# Substitutions in a minibinder against an endonuclease/exonuclease/phosphatase domain-containing protein

A tryptophan on a loop, with an arginine as its immediate neighbour, was the most distinctive residue of the site examined here. The site belonged to an endonuclease/exonuclease/phosphatase domain-containing protein and was built mostly from loops that mixed hydrophobic and charged side chains.

The target sequence was: MTTLKIATYNIHKGFSQFNRRVVLHELRERLRELDADILFLQEVQGEHTGHVQRHADYPSGPQHVFLADEFWAHHAYGMNAVYDEGHHGNAILSRFPIVQTFNKDVSAHRFESRGLLHCEVDMDGVRVHCLCAHFGLFAKGKRVQTRALVEYVLNEIPAGAPLLIAGDFNDWRNQLSLTLAHEIGVQDVFDRQEGKPARSFPSRVPLFRLDRIYVRGFKVQSCDVHIGGKWLRLSDHAALSAQLERQ

The starting binder, with 65 residues and three helices, was: MLTEKDKRTIRAELRKAYAADGEMAVSNLFKRVIAKKIKQGATLKDFRKIAQQFLNLLFEAEEEQ

The two are predicted to dock like this:
Amino acid sequence: MTTLKIATYNIHKGFSQFNRRVVLHELRERLRELDADILFLQEVQGEHTGHVQRHADYPSGPQHVFLADEFWAHHAYGMNAVYDEGHHGNAILSRFPIVQTFNKDVSAHRFESRGLLHCEVDMDGVRVHCLCAHFGLFAKGKRVQTRALVEYVLNEIPAGAPLLIAGDFNDWRNQLSLTLAHEIGVQDVFDRQEGKPARSFPSRVPLFRLDRIYVRGFKVQSCDVHIGGKWLRLSDHAALSAQLERQ
Amino acid sequence: MLTEKDKRTIRAELRKAYAADGEMAVSNLFKRVIAKKIKQGATLKDFRKIAQQFLNLLFEAEEEQ
């Protein structure tokens, strides 16, 4: 196999913009239409007893399992925020086997619960490293999280290994891409293809460049921002996808 | 375009968000700003300028930390 399609999507815990209605079933159909081999998800509800009780169409099991069902045989969930009614975090769904999973805590302070979900994926005998991230909003916390990401890659991932990093980085200042390129050799797929990061928020009127796909060890064939049409009724973030070639 | 009254309101809300560590508050604030400007007749071509004005206010609030 010479090509790989990946996507990243902050799914807003399965609710529409402003939390007006549950969109999880519609979301699953749109995700299947993306036809990505590896899917990086943020704001994934692992458990929420209150939502299950209040919304008849809210699945009682973990969202990542519901979304993966019958389409992605392999999946991992990184539990980050824990509260009385449940928890949420990041997930990776994959058509390729996930042979190792880690969830690294990168919280900037005790009131912030952020993790780096790391999966090692066996893509036809090649070990591909996948990192799913959801960074905090504020600059001080993001500096801590950026250092943690860089140090994790340098210490825990073999130099030169194929690497995919995707998520919602809340990088309002557009400062992350230069740091990651310099420190760990990854490039934003939209920067490669279009000269600048994708506009992904808010999804109805994309203006800010918060969601990113970073790659190392791959050529970028194409990339897309999924907005408009059936996507308008879903998350307040747009999904991003990239068609990649391993080389 | 953001008026001076708009900017004062947004600054106050951003300061509250930083004090409460409220990431959702910032996202919801921007969505409300856009909704208000649509009701006031702003066009799609104006939204990039409005977004830049909002970013400038966000960066001001960060520097006050």
């Amino acid at each position: 196999m010479t090509t790989l399609k990946i996507a990243t999507y902050n799914i807003h815990k399965g609710f529409s913009q402003f939390n007006r209605r549950v969109v999880l079933h519609e979301l699953r159909e749109r995700l299947r239409e993306l036809d990505a081999d590896i899917l990086f998800l943020q704001e994934v509800q692992g458990e929420h007893t209150g939502h299950v009780q209040r919304h008849a169409d809210y699945p009682s099991g973990p969202q990542h399992v519901f979304l993966a069902d019958e389409f992605w045989a392999h999946h991992a969930y990184g539990m980050n925020a824990v509260y009385d009614e449940g928890h949420h975090g990041n997930a990776i769904l994959s058509r390729f086997p996930i042979v190792q999973t880690f969830n690294k805590d990168v919280s900037a302070h005790r009131f912030e619960s952020r993790g780096l979900l790391h999966c090692e994926v066996d893509m036809d005998g090649v070990r591909v490293h996948c990192l799913c991230a959801h960074f905090g909003l504020f600059a001080k916390g993001k500096r801590v999280q950026t250092r943690a990401l860089v140090e994790y890659v340098l210490n825990e991932i073999p130099a030169g290994a194929p690497l995919l990093i995707a998520g919602d980085f809340n990088d309002w200042r557009n400062q992350l891409s230069l740091t990651l390129a310099h420190e760990i050799g990854v490039q934003d797929v939209f920067d490669r293809q279009e000269g600048k990061p994708a506009r992904s928020f808010p999804s109805r009127v994309p203006l800010f460049r918060l969601d990113r796909i970073y790659v190392r060890g791959f050529k970028v064939q194409s990339c897309d921002v999924h907005i408009g049409g059936k996507w308008l009724r879903l998350s307040d973030h747009a999904a991003l996808s990239a068609q990649l070639e391993r080389q | 375009m953001l008026t001076e009254k708009d900017k004062r309101t947004i600054r106050a809300e951003l300061r509250k968000a930083y004090a409460a560590d409220g990431e959702m508050a910032v996202s919801n604030l921007f969505k409300r700003v856009i909704a208000k400007k649509i009701k006031q007749g702003a066009t799609l071509k104006d939204f990039r300028k409005i977004a830049q004005q909002f970013l400038n206010l966000l960066f001001e609030a960060e520097e006050e930390q």

All structures and effects on binding were computed, not measured, and may be mistaken. Each trial made one substitution in the best design so far, termed the reference.

## Trial 1: E23L

Glu23, in the binder's second helix, formed a salt bridge with the target's Arg114, hydrogen-bonded to the Leu137 backbone and lay near the like-charged Glu112. Leucine left predicted affinity about the same and was not kept. It rested against the target's Leu137 and Asn170, and polar contacts gained elsewhere may have offset those lost.

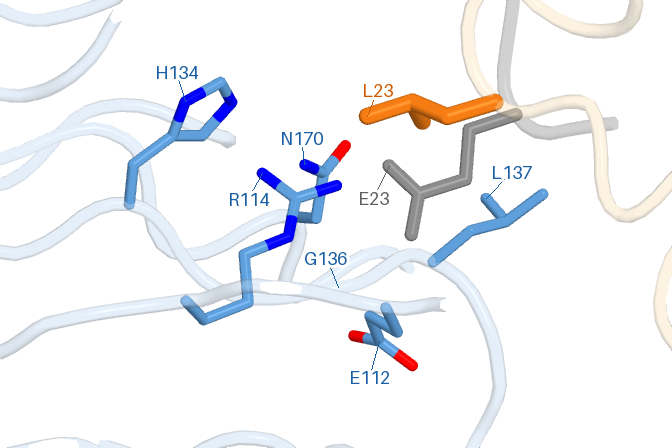
E23L, with the old side chain in gray, the new one in orange and target residues, including Arg114, Leu137 and Asn170, in blue. In every panel, a dashed line is a polar contact in that particular model; the text counts only contacts that most of the models share.

## Trial 2: E63K

Glu63, late in the binder's third helix, only grazed the target's Arg173. Reversing its charge made no appreciable difference to the modelled interaction, and the reference stood. Lysine found no lasting partner, suggesting a peripheral position.

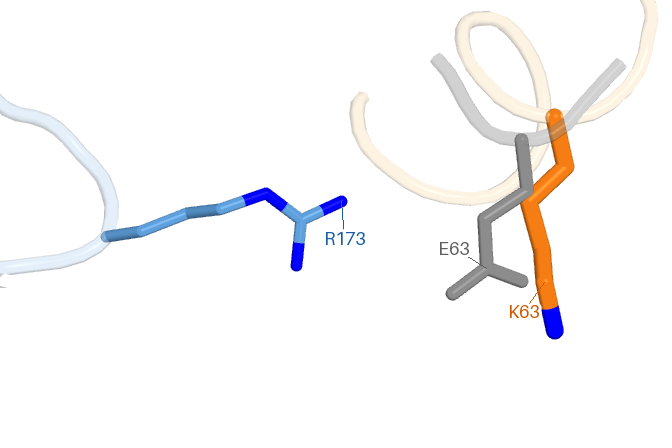
E63K beside the target's Arg173.

## Trial 3: F59L

The binder's Phe59, also in the third helix, lay against the target's Trp172 and Arg173. The leucine variant was predicted to bind about as tightly and was set aside. Leucine touched only Arg173, while the binder's Phe54 met Trp172, perhaps in compensation.

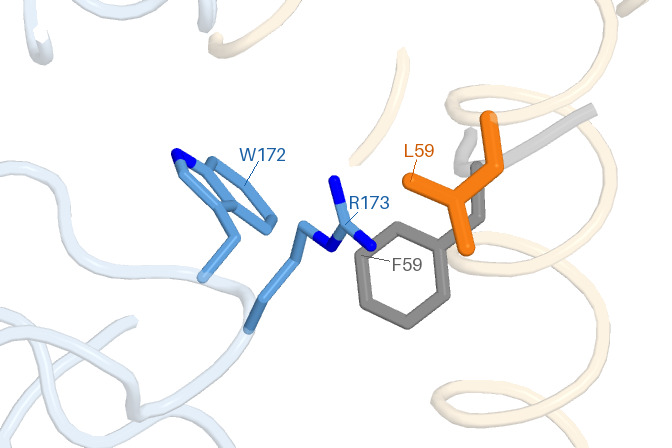
F59L with the target's Trp172 and Arg173.

## Trial 4: F47W

Earlier in that helix, Phe47 contacted the target's Val205 and Leu207. With tryptophan, predicted affinity was essentially unchanged, so phenylalanine stayed. The larger ring reached the same two residues and apparently added little.

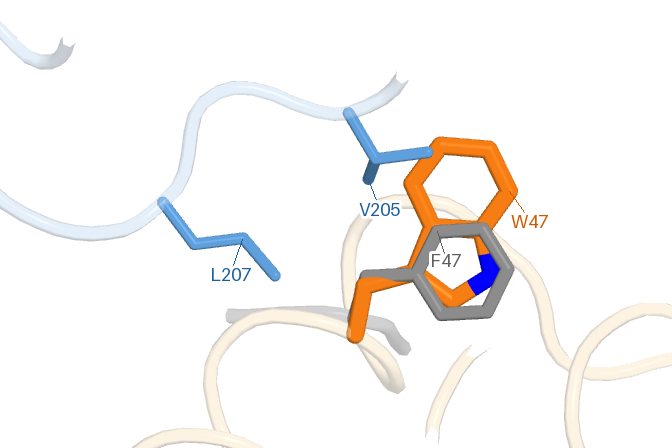
F47W against the target's Val205 and Leu207.

## Trial 5: A51F

One helical turn along, the binder's Ala51 sat against the target's Leu207 and Phe208. Phenylalanine was predicted to diminish binding and was rejected. The variant could not be placed reliably on the target, so crowding by the ring was only a plausible explanation.

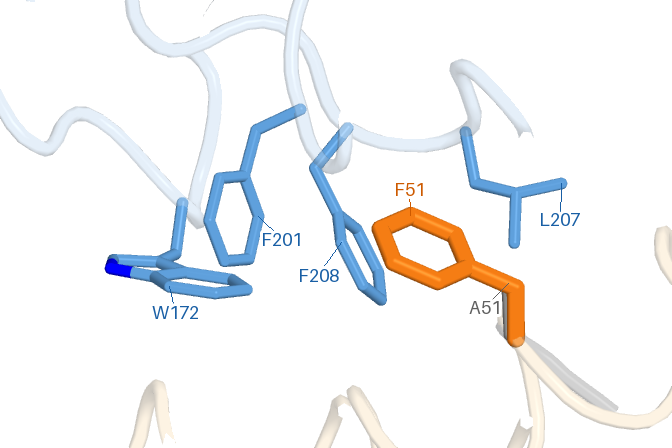
A51F laid onto the earlier design's pose, with the target's Trp172, Phe201, Leu207 and Phe208.

## Trial 6: F47L

The binder's Phe47, which touched the target's Val205 and Leu207, was next replaced by leucine. The modelled interaction got much stronger, and this variant became the reference. Leucine kept both partners, while the binder's Arg48 stopped pressing against the target's like-charged Arg199. A smaller aliphatic side chain may have fitted this aliphatic patch better than either ring, although the contacts did not explain the size of the gain.

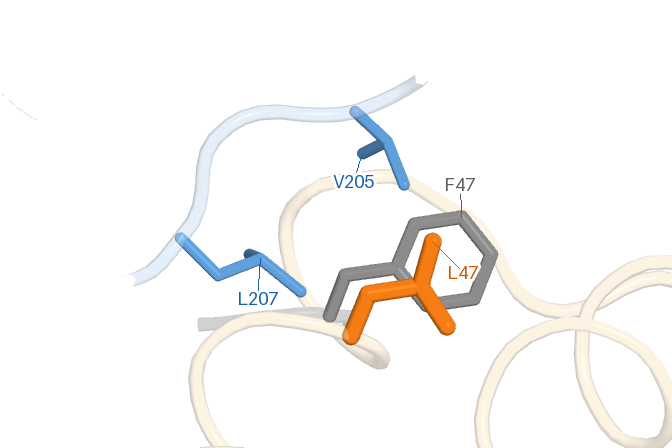
F47L against the target's Val205 and Leu207.

## Trial 7: E23S

The binder's Glu23 paired with the target's Arg114 and lay along Gly136, Leu137 and Phe138. Shortening it to serine had little effect on predicted binding, and glutamate was retained. Serine still touched Leu137 and hydrogen-bonded to the target's Glu112, so replacing a repulsion with a hydrogen bond may have balanced the lost salt bridge.

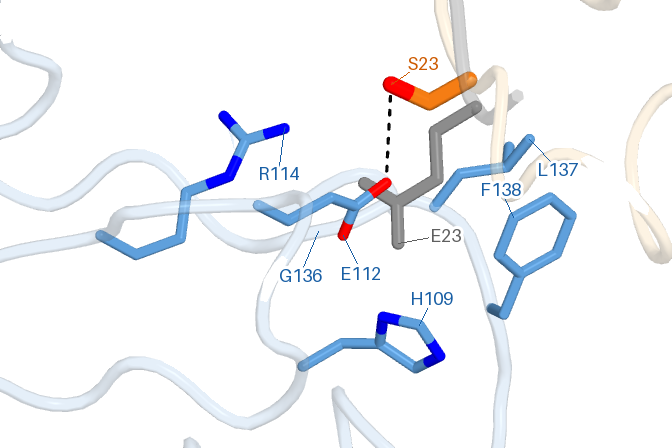
E23S among target residues including Glu112, Arg114 and Leu137.

## Trial 8: D21Q

Asp21, in the loop between the binder's first two helices, rested on the target's His109. Predicted affinity held level with glutamine, which was not adopted. The new side chain made no persistent contact, implying that the old one had contributed little.

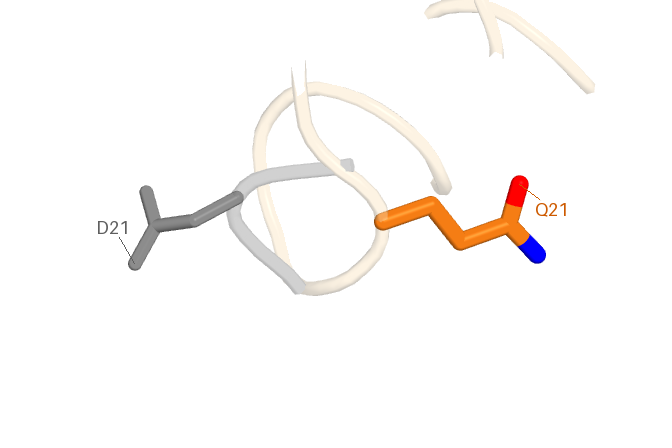
D21Q, with the old binder laid onto the new pose and no target residue near enough to draw.

## Trial 9: Y18V

In the binder's first helix, Tyr18 leaned on the target's Phe138. The valine variant was predicted to bind more tightly and was carried forward. Valine preserved that contact, while the binder's Glu62 also reached Phe138 and its Asp21 hydrogen-bonded to the target's His109. The smaller residue may have let its neighbours settle closer, although the binder's Leu47 and Leu58 lost contact with the target's Val205 and Trp172, respectively.

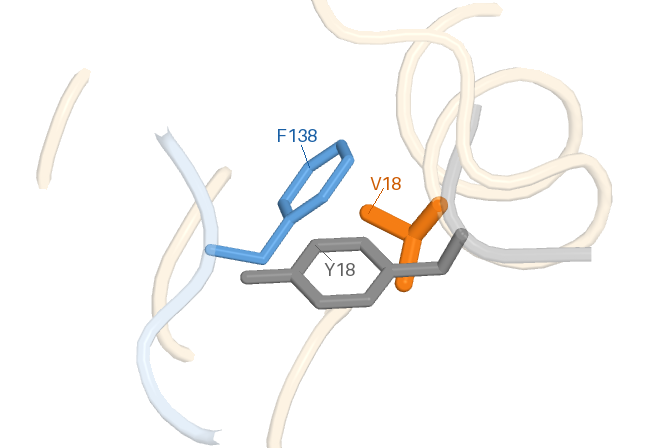
Y18V beside the target's Phe138.

## Trial 10: F59I

Isoleucine replaced the binder's Phe59, which still spanned the target's Trp172 and Arg173. Predicted affinity was far higher, and the substitution joined the reference. Ile59 touched only Arg173, but the binder's Phe30, Lys31 and Leu47 gained contacts with the target's Trp172, Pro202 and Val205, respectively, suggesting better seating overall. Leucine had been neutral here in an earlier reference, so the benefit probably depended on isoleucine's branching or on the intervening substitutions.

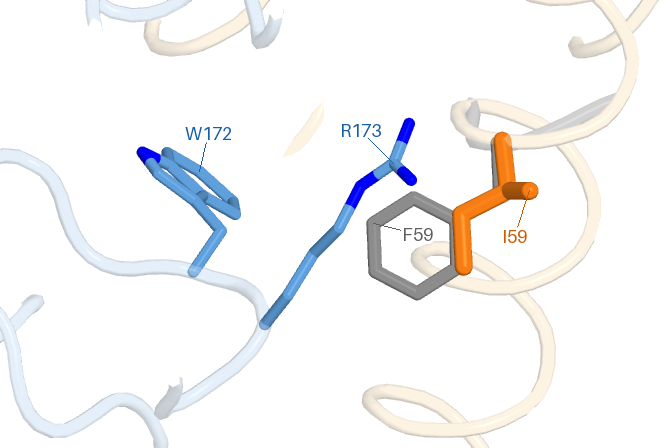
F59I with the target's Trp172 and Arg173.

## Trial 11: D21G

The binder's Asp21 now hydrogen-bonded to the target's His109 and touched Phe138. Removing its side chain left the modelled interaction much as it was, and the reference was unchanged. Glycine merely brushed Phe138, so the hydrogen bond appeared dispensable.

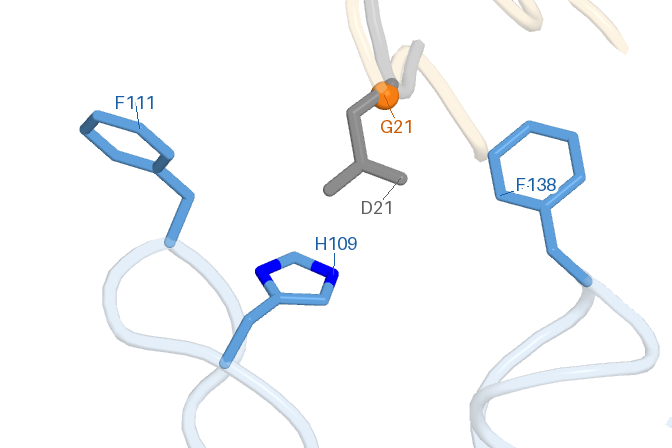
D21G near the target's His109, Phe111 and Phe138.

## Trial 12: Q65R

The binder's C-terminal Gln65 made only glancing contact with the target's Lys140. Arginine was predicted neither to boost nor to diminish binding and was dropped. It had no stable partner, as might be expected at a chain end.

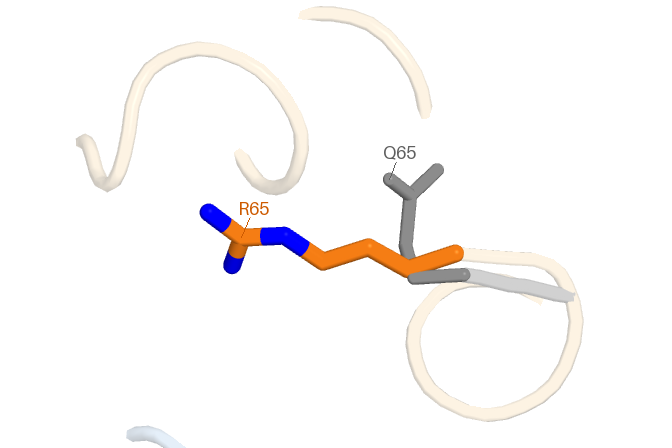
Q65R, with no target residue close enough to be shown.

## Trial 13: V18F

The binder's Val18, against the target's Phe138, was exchanged for phenylalanine. This variant was predicted to bind more weakly, so valine remained. The ring still met Phe138, but the binder's Glu62 no longer did, and its Asp21 lost the hydrogen bond to the target's His109. Since tyrosine had also fared worse than valine, aromatic bulk here probably disturbed the surrounding fit.

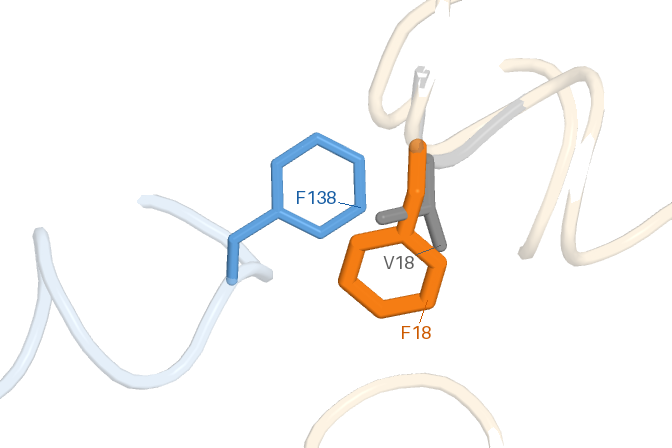
V18F beside the target's Phe138.

## Trial 14: E23D

Aspartate shortened the binder's Glu23, which engaged the target's Arg114 and the Leu137 backbone. Predicted affinity scarcely moved, and the reference kept glutamate. Aspartate gave up contact with the target's Phe138 but maintained both polar interactions, which may explain the tolerance.

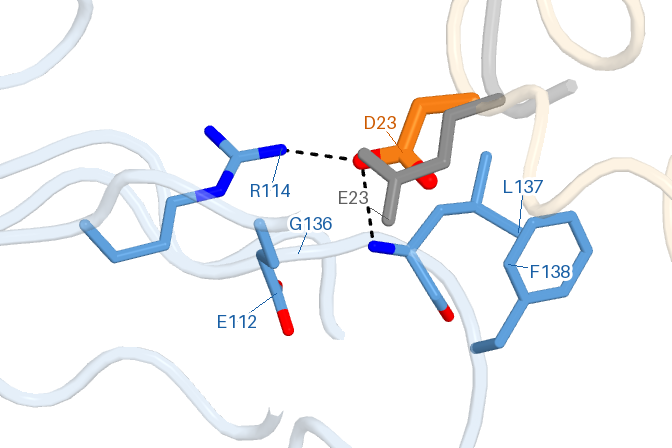
E23D with the target's Glu112, Arg114, Gly136, Leu137 and Phe138.

## Trial 15: G22P

Gly22, just before the binder's second helix, hardly touched the target's Phe138. With proline, the modelled interaction got much weaker, and the variant was discarded. Proline had no consistent contact, and the adjacent Glu23 lost its hydrogen bond to the target's Leu137 backbone, moving towards Asn170 and the like-charged Asp168. Proline's restricted backbone probably distorted a turn that glycine could readily adopt.

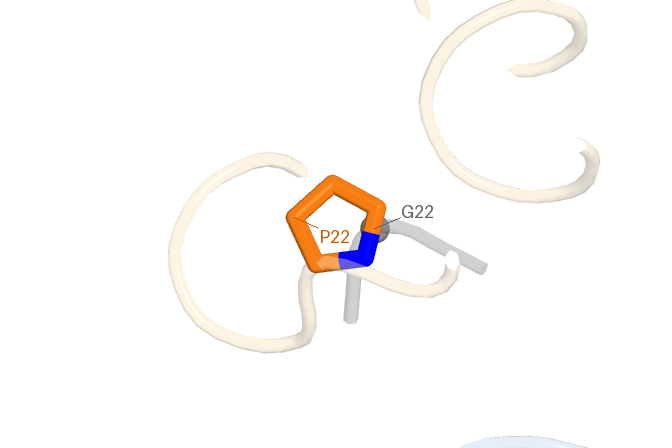
G22P, with no target residue within drawing range.

## Trial 16: A51F

Phenylalanine was tried in the updated reference at the binder's Ala51, still against the target's Leu207 and Phe208. Predicted affinity was far lower, and alanine stayed. The ring touched both residues, but the binder's Phe30 lost the target's Trp172 and its Leu47 lost Val205. The added bulk seemed to wedge the surfaces apart.

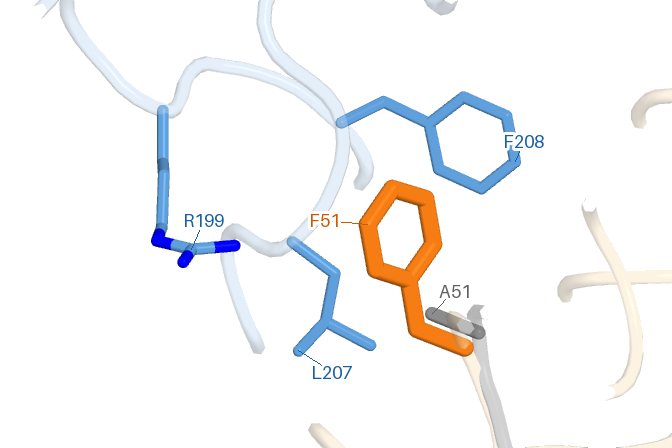
A51F with the target's Arg199, Leu207 and Phe208.

## Trial 17: F54N

Phe54, in the binder's third helix, lay against the target's Trp172. Asparagine was predicted to diminish binding and was not retained. It made no lasting contact, and the binder's Phe30 lost the target's Pro202 and Leu207, although other contacts formed. A small polar residue probably could not replace the ring's hydrophobic packing.

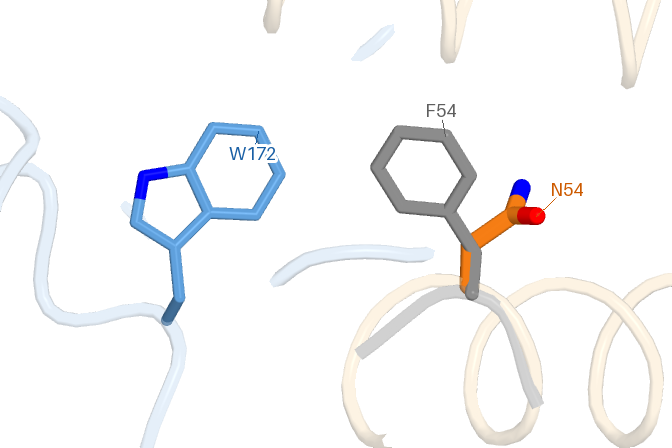
F54N beside the target's Trp172.

## Y18V, F47L and F59I combined

The best design carried these three substitutions and was predicted to bind far more tightly than the start, with a confidently modelled interface.

Its sequence was: MLTEKDKRTIRAELRKAVAADGEMAVSNLFKRVIAKKIKQGATLKDLRKIAQQFLNLLIEAEEEQ

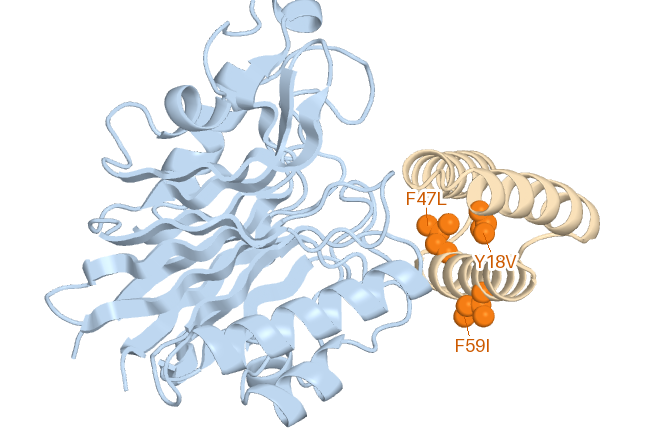
The final complex, with the target in pale blue, the binder in pale orange and the side chains changed by Y18V, F47L and F59I as orange spheres.

The predictions favored a hydrophobic binder face, formed by Phe30, Ile34, Leu47, Ala51, Phe54 and Leu55, over the target's Trp172 and its loop from Phe201 to Phe208. Beside it, the binder's Val18 and Val26 covered the target's Phe138. Salt bridges joined the binder's Glu23, Lys31 and Glu62 to the target's Arg114, Asp236 and Arg173, respectively, though only the first was tested directly and it appeared replaceable.

In the binder, the predictions favored aliphatic over aromatic side chains at three positions: valine at 18, leucine at 47 and isoleucine at 59. They also favored keeping a small residue at 51, phenylalanine at 54 and glycine at 22, whereas positions 21, 23, 63 and 65 tolerated the substitutions tried. The changes to avoid, by these predictions, were a ring at 18 or 51, asparagine at 54 and proline at 22.